Interviewer: What surface does this minibinder cover?

Designer: A patch of helix and strand on an archaeal polymerase beta nucleotidyltransferase domain-containing protein, where leucines and aromatic rings lie among charged side chains. All structures and outcomes here are computed predictions, untested by experiment.

Interviewer: The target's sequence is: MVEIKTIKKDFLFLSLRDDILAILLYGSVAKGEETQRSDIDICIISPSCKDKLGLLNEIYRKLDVFSKKYDVRFFEELPLYIQINIIENNQIIYAKDVYELYEYFYYFRKLWEDQAMRQKVTPAEMAEILG

The starting binder is: SMPKRFLDMLEKAAKEKGLSLEVVTTFLKAFSEFYRAYQAGEADSAIEKYGSYFKNKAYADLFIEILRELLSQ

Computed backbone of the complex, before any changes:
């Protein structure tokens, strides 16, 4: 139903910034499980962005987010278990540097693994439990 | 348009009250759901439903105040 090319075109204007590490599609649309009423879940990865409020405002004013049913979230503002879910099932809309992105993902995977070790469950089991 | 008027009102409220990114994001999410219901002709029910999603009563009151002002236009 939703074409990734359309999403890439909509968010292309953000590639002109130097503080966007990546933009990811995640959630039911990324898994191909969307319904007619599903939001299109978009995750902005921008650890170096110092004005996320300004960036969010820019996105909502330049792109018809409400009509297109985009749900825009910042990766850095999400709980770790959500971050891990995104890392494990996404489609890349934009990446400034794919190797830098995967190094960034690796950091969060290690953090999650450390928490799972203290709770004596595997990271996969913990992600499934927290769902 | 209504979404643009909402963004203007939210930006003003965020500056005047010092709303955090988390609160602004919650307002935007709540408005997205309200606007979807509004376009389906269910505005009155949607106002009461989405206003109740806020844990902080002051933010819920502010969100509802913004929506009622939008609808009065």
């Amino acid at each position: 139903m939703v074409e990734i090319k359309t999403i890439k075109k909509d968010f292309l204007f953000l590639s002109l910034r130097d503080d966007i590490l990546a933009i990811l599609l995640y959630g039911s649309v990324a898994k191909g499980e969307e319904t007619q009423r599903s939001d299109i879940d978009i995750c902005i990865i921008s650890p170096s962005c110092k004005d996320k409020l300004g960036l969010l405002n820019e996105i909502y004013r330049k792109l018809d987010v409400f009509s297109k049913k985009y749900d825009v979230r910042f990766f850095e503002e999400l709980p770790l278990y959500i971050q891990i879910n995104i890392i494990e099932n996404n489609q890349i809309i934009y990446a400034k540097d794919v190797y830098e992105l995967y190094e960034y993902f690796y950091y969060f995977r290690k953090l999650w693994e450390d928490q799972a070790m203290r709770q004596k469950v595997t990271p996969a089991e913990m992600a499934e439990i927290l769902g | 348009s209504m979404p643009k008027r909402f963004l203007d009102m939210l930006e003003k409220a965020a500056k005047e009250k010092g709303l955090s990114l988390e609160v602004v994001t919650t307002f935007l999410k709540a408005f997205s759901e309200f606007y979807r219901a509004y376009q389906a002709g269910e505005a009155d029910s949607a106002i009461e439903k989405y206003g109740s999603y806020f844990k902080n009563k002051a933010y819920a009151d502010l969100f509802i105040e913004i929506l009622r002002e939008l609808l009065s236009q």

Assume L7Y+E11R is introduced into the binder. Is binding predicted to drop?

Designer: Yes, sharply, and no reliable pose emerges. In helix 1, Leu7 originally rests against target Tyr60, Arg61 and Phe66, while Glu11 forms a salt bridge with that arginine. A second arginine may repel it.

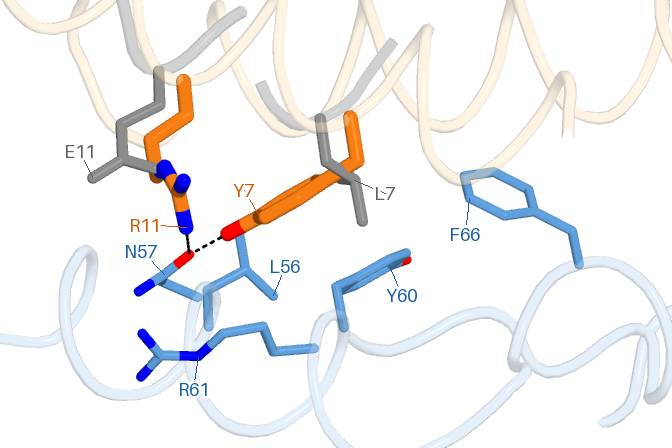
L7Y+E11R near target Tyr60, Arg61 and Phe66, with old side chains gray, new ones orange and target residues blue. In every panel, a dashed line is a polar contact in that particular model; the description keeps to bonds found in a majority of the models.

Interviewer: My colleague expects V24E+K29R+F31W+S32D to bind more poorly than the working design. Do you agree?

Designer: Yes, predicted binding is far poorer, with no dependable placement. These helix 2 mutations put acids where Val24 meets target Leu53 and Ser32 meets target Phe66, and burying charge there is probably costly.

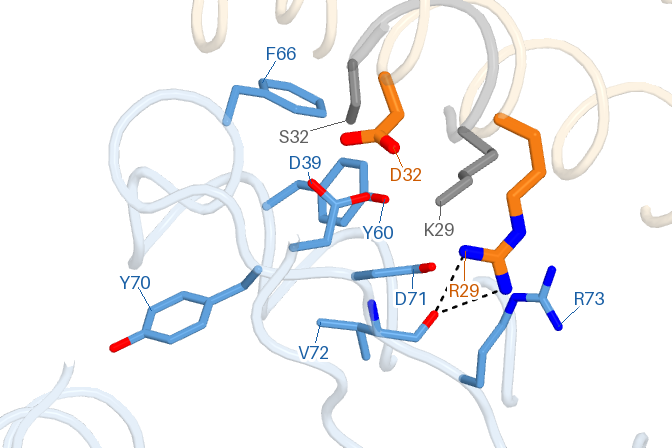
K29R+S32D near target Asp39, Phe66 and Asp71.

Interviewer: Is binding preserved in L7Q+L21F+K29Y+F31Y?

Designer: No, it's predicted to fall steeply, and the pose is uncertain. Tyrosine cannot reproduce binder Lys29's salt bridge to target Asp71, and glutamine makes a hydrophobic contact position polar. Either could contribute.

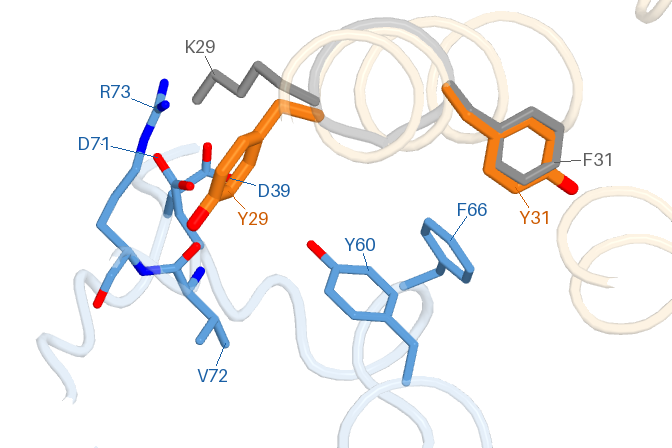
K29Y+F31Y, laid onto the earlier pose, near target Phe66 and Asp71.

Interviewer: Could D8F+L21F+V24L+F31I boost binding?

Designer: No, a large loss is predicted, in a different pose. Binder position 8 loses its salt bridge to target Arg61, position 21 loses target Leu53, and position 31 leaves target Phe66.

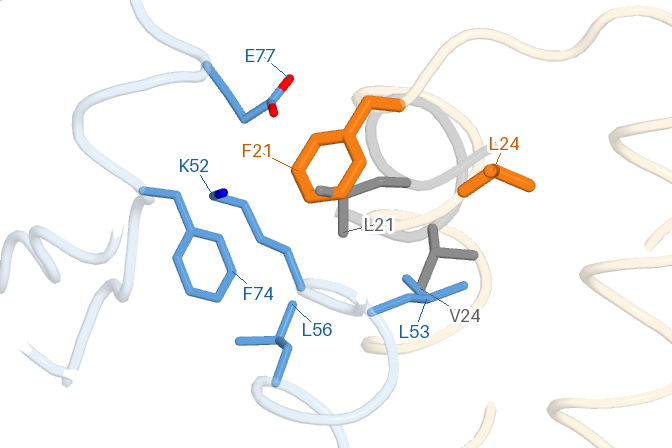
L21F+V24L near target Lys52, Leu53 and Phe74.

Interviewer: Estimate whether P3F+L7Q+E11D+L21K improves, impairs or maintains binding.

Designer: It severely impairs predicted binding, leaving no trustworthy pose. Binder Leu21 normally nestles among target Lys52, Leu53, Phe74 and Glu77. Making both it and binder Leu7 polar plausibly weakens hydrophobic packing.

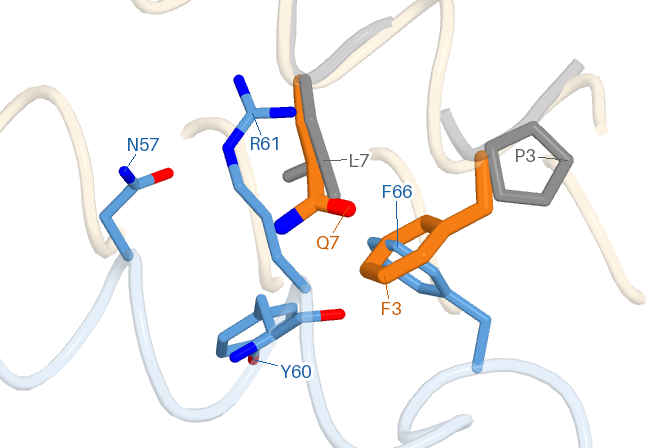
P3F+L7Q, laid onto the earlier pose, near target Tyr60, Arg61 and Phe66.

Interviewer: Assume K4Q+L7I+E11D+L28K goes in. Does predicted binding drop?

Designer: Yes, greatly. Binder Leu28 lies against target Leu56 and Tyr60. Lysine there loses Leu56 but gains a salt bridge to target Asp71, which may not repay burying its charge. The shorter binder Asp11 also trades target Arg61 for Asn57.

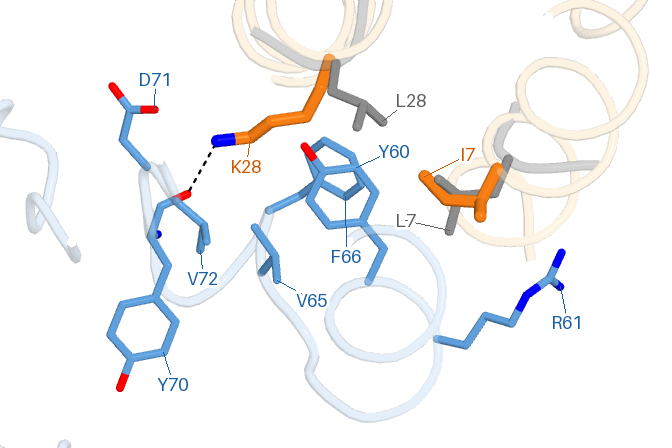
L7I+L28K near target Tyr60, Phe66 and Asp71.

Interviewer: Is F31M+R36Y a weaker binder, as my colleague suspects?

Designer: Yes, it's predicted to be weaker. Binder Met31 loses target Phe66, and binder Tyr36 merely grazes that ring, giving up arginine's salt bridge to target Asp39. Binder Glu11's bridge to target Arg61 also disappears.

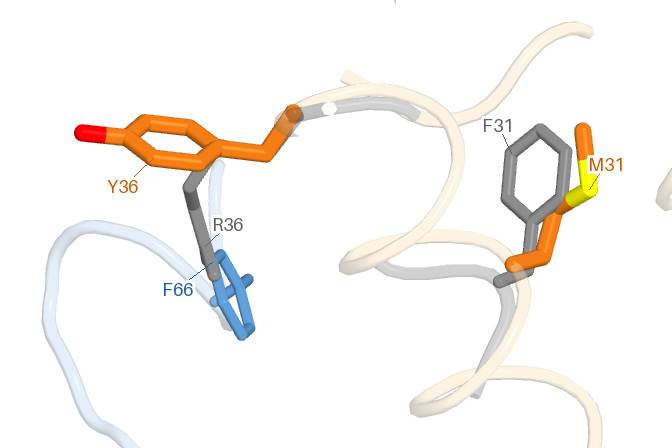
F31M+R36Y near target Phe66, with the old binder laid onto the new pose.

Interviewer: Does P3D+L7K preserve binding?

Designer: No, computed binding is much reduced, without a settled pose. Binder Pro3 and Leu7 both touch target Phe66. Charges probably suit that ring poorly, and lysine may repel target Arg61.

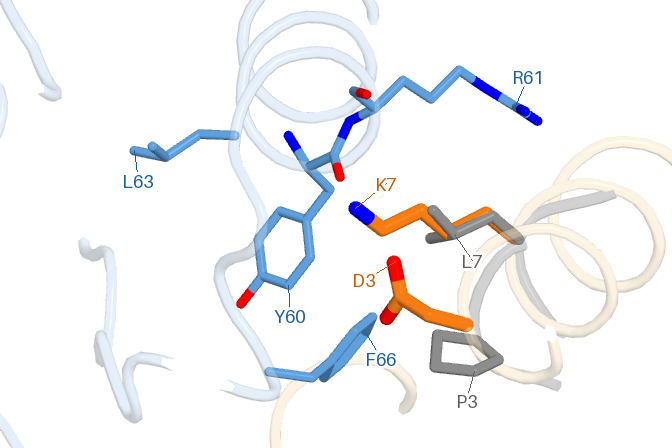
P3D+L7K, laid onto the earlier pose, near target Arg61 and Phe66.

Interviewer: Could F31M+S32W strengthen binding?

Designer: No, it's expected to weaken it greatly. Binder Trp32 reaches target Phe66 and Ser67, but binder Met31 again loses the ring. This fares worse than the other F31M trial, hinting that bulk at 32 is unwelcome, though position 36 differs too.

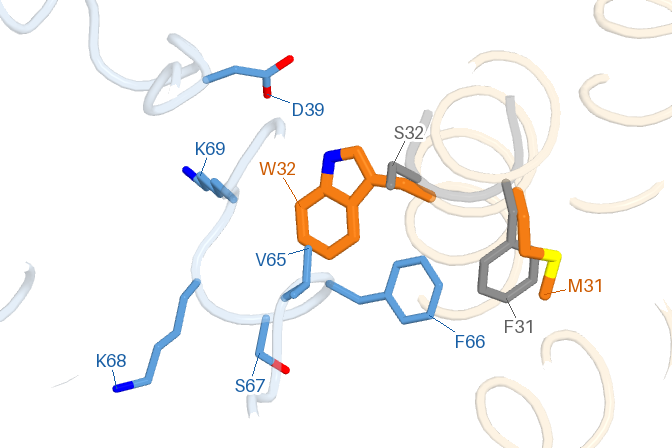
F31M+S32W near target Phe66 and Ser67.

Interviewer: What's your estimate for K4Y+F31A+S32N+R36P: better, worse or level?

Designer: Predicted binding is worse. Binder Tyr4 gains packing and a hydrogen bond to target Arg61's backbone, but positions 31 and 36 lose their contacts. Proline may also disturb helix 2.

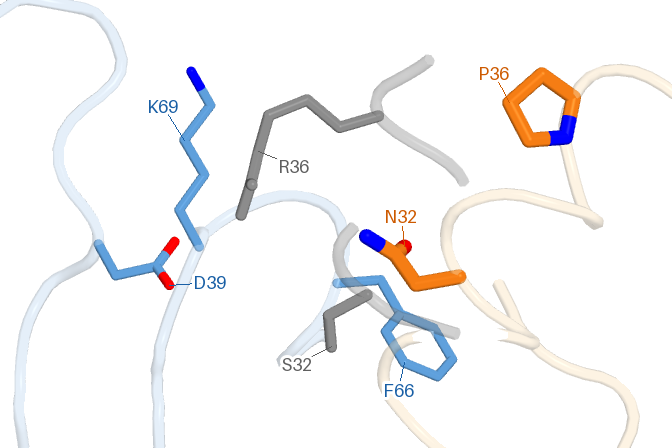
S32N+R36P near target Asp39, Phe66 and Lys69.

Interviewer: Suppose M9K+S72A is introduced. Is binding predicted to fall?

Designer: No, it's predicted to rise, and this becomes the working design. Neither position, in helices 1 and 4, steadily touches the target before or after. Binder Arg36 gains packing against target Lys69, but the contacts don't really explain the improvement.

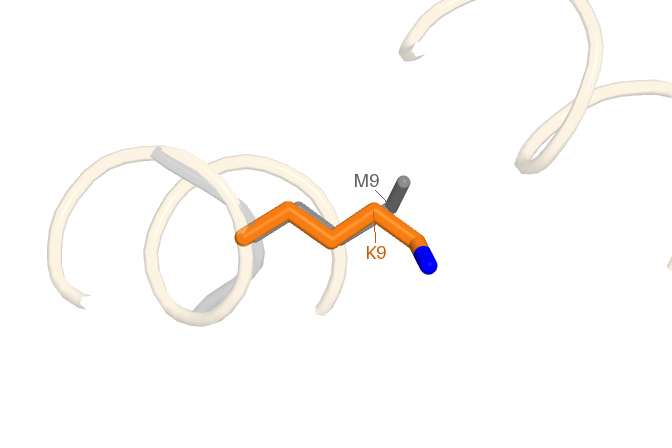
M9K, with no target residue close enough to draw.

Interviewer: My colleague thinks F6H+E11D+F31L+Y35F binds less well than this new working design. Your opinion?

Designer: Far less well, by prediction, and its placement is unresolved. Binder Phe31 presses against target Phe66, which binder Phe6 and Tyr35 only brush. Altering all three may loosen that aromatic cluster, while aspartate may fall short of target Arg61.

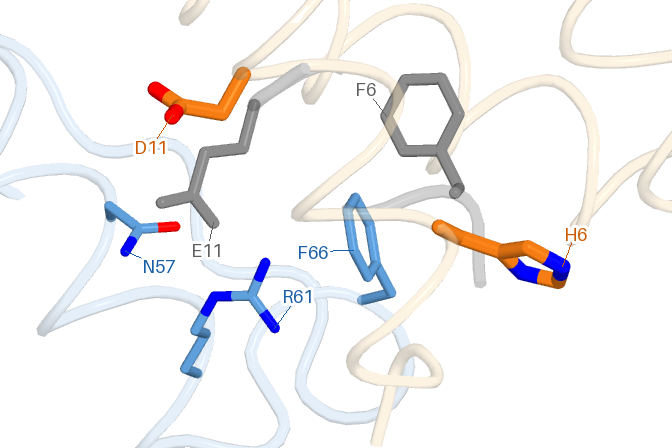
F6H+E11D, laid onto the earlier pose, near target Arg61 and Phe66.

Interviewer: Is binding preserved with L7Y+E11W?

Designer: No, modelled binding is reduced. Binder Trp11 gains target Leu53, Leu56 and Asn57, but both mutated positions let go of target Arg61, losing a salt bridge and a backbone hydrogen bond. The new packing apparently doesn't compensate.

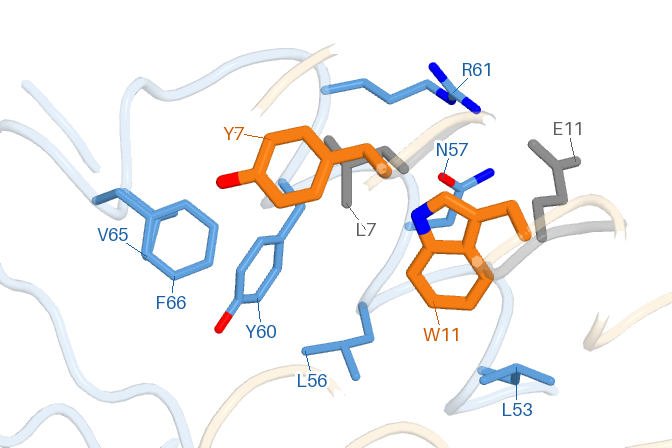
L7Y+E11W near target Leu53, Asn57, Tyr60 and Arg61.

Interviewer: Might L28F+R36H boost binding?

Designer: No, it's predicted to reduce it. Binder Phe28 adds target Asn57, while position 36 exchanges target Asp39 and Lys69 for Phe66. The pose shifts, perhaps to accommodate phenylalanine, and binder Asp8 loses its bridge to target Arg61.

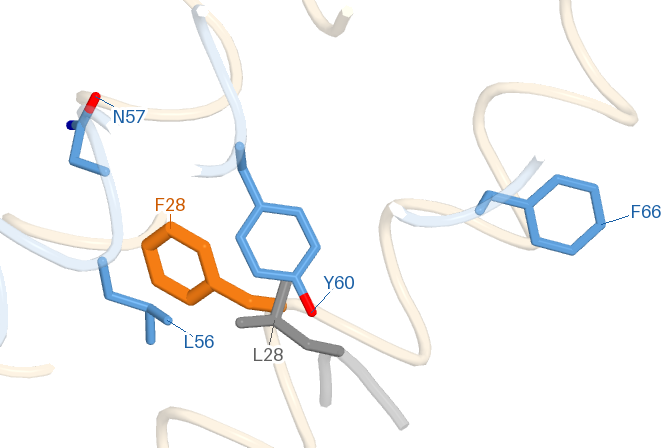
L28F near target Leu56, Asn57 and Tyr60.

Interviewer: Estimate whether K4F+K17H+T25I+S32G helps, harms or maintains binding.

Designer: It helps predicted binding, so all four mutations join the working design. Binder Phe4 lies against target Arg61, and binder Ile25 against target Leu56 and Arg73, where their predecessors made only glancing contact. Arginine's long side chain offers surface for such packing, a plausible source of the gain, though no mutation is isolated. Binder His17 makes no steady contact and Gly32 only skims target Phe66. Binder Arg36 swaps its bridge to target Asp39 for a hydrogen bond to that phenylalanine's backbone.

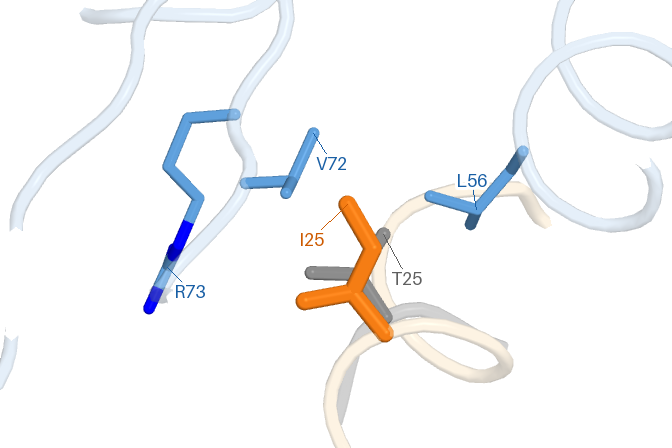
T25I near target Leu56, Val72 and Arg73.

Interviewer: Assume L7F+E11S+V24N+R36K is added. Does predicted binding decline?

Designer: Yes, steeply, with no convincing pose. Serine cannot keep binder Glu11's salt bridge to target Arg61, and asparagine probably suits target Leu53 less than valine does.

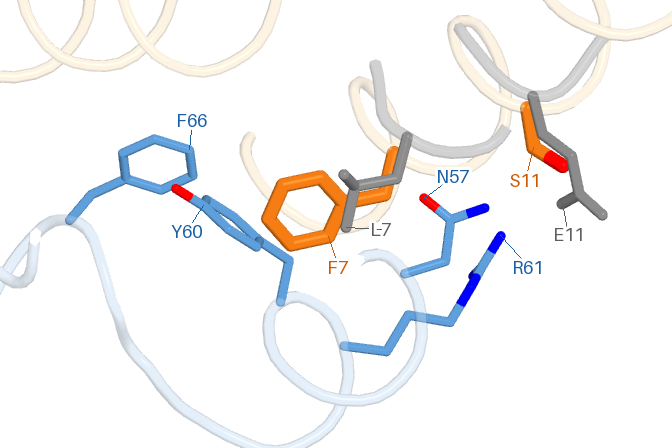
L7F+E11S near target Tyr60 and Arg61.

Interviewer: Is it true, as my colleague believes, that F4Y+I25T+L28V+F31W binds more poorly?

Designer: Yes, much more poorly in the prediction. Binder Tyr4 and Trp31 keep their partners, target Arg61 and Phe66, but binder Thr25 and Val28 both lose target Leu56. Uncovering that leucine may be the main cost.

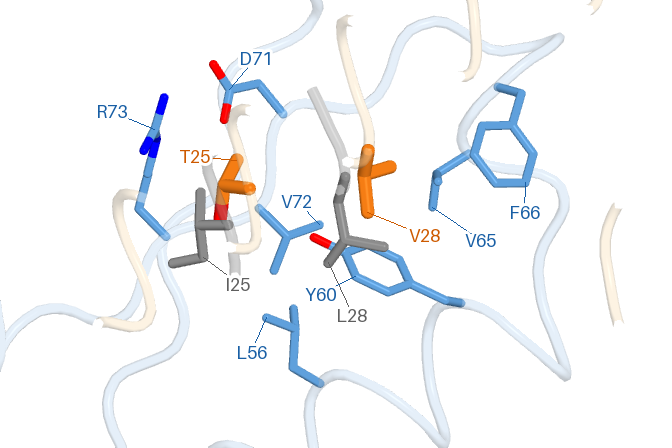
I25T+L28V near target Leu56, Tyr60 and Arg73.

Interviewer: Which design is best overall?

Designer: The one carrying M9K+S72A and K4F+K17H+T25I+S32G. It is predicted to bind far better than the start, with a confidently modelled interface.

Its sequence is: SMPFRFLDKLEKAAKEHGLSLEVVITFLKAFGEFYRAYQAGEADSAIEKYGSYFKNKAYADLFIEILRELLAQ

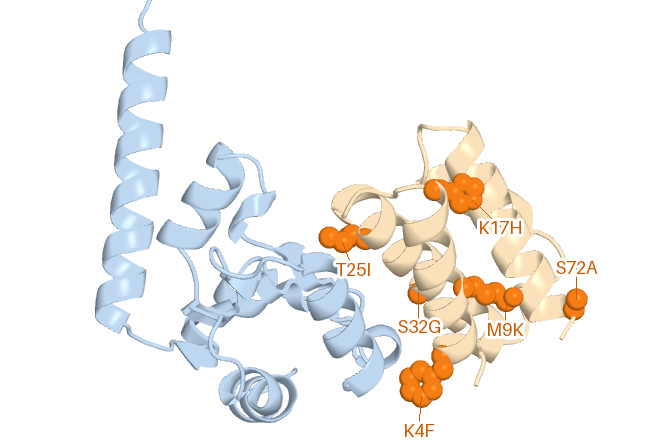
The final complex, with the target pale blue, the binder pale orange and side chains that differ from the start as orange spheres.

Interviewer: What does this target want from a binder?

Designer: The predictions favor an aliphatic center: binder Leu7 against target Tyr60 and Arg61, binder Leu21 and Val24 over target Leu53, and binder Ile25 and Leu28 over target Leu56. Binder Pro3 and Phe31 cover target Phe66, with a small residue at binder position 32.

Around that center, they favor binder Phe4, Asp8 and Glu11 surrounding target Arg61, binder Lys29 pairing with target Asp39 and Asp71, and binder Arg36 reaching target Phe66's backbone.

Because the mutations come in groups, individual preferences remain inferences. Still, the predictions argue against putting charged or polar residues in the center, resizing its leucines, replacing binder Phe31, or trading the salt bridges to target Arg61 for extra bulk.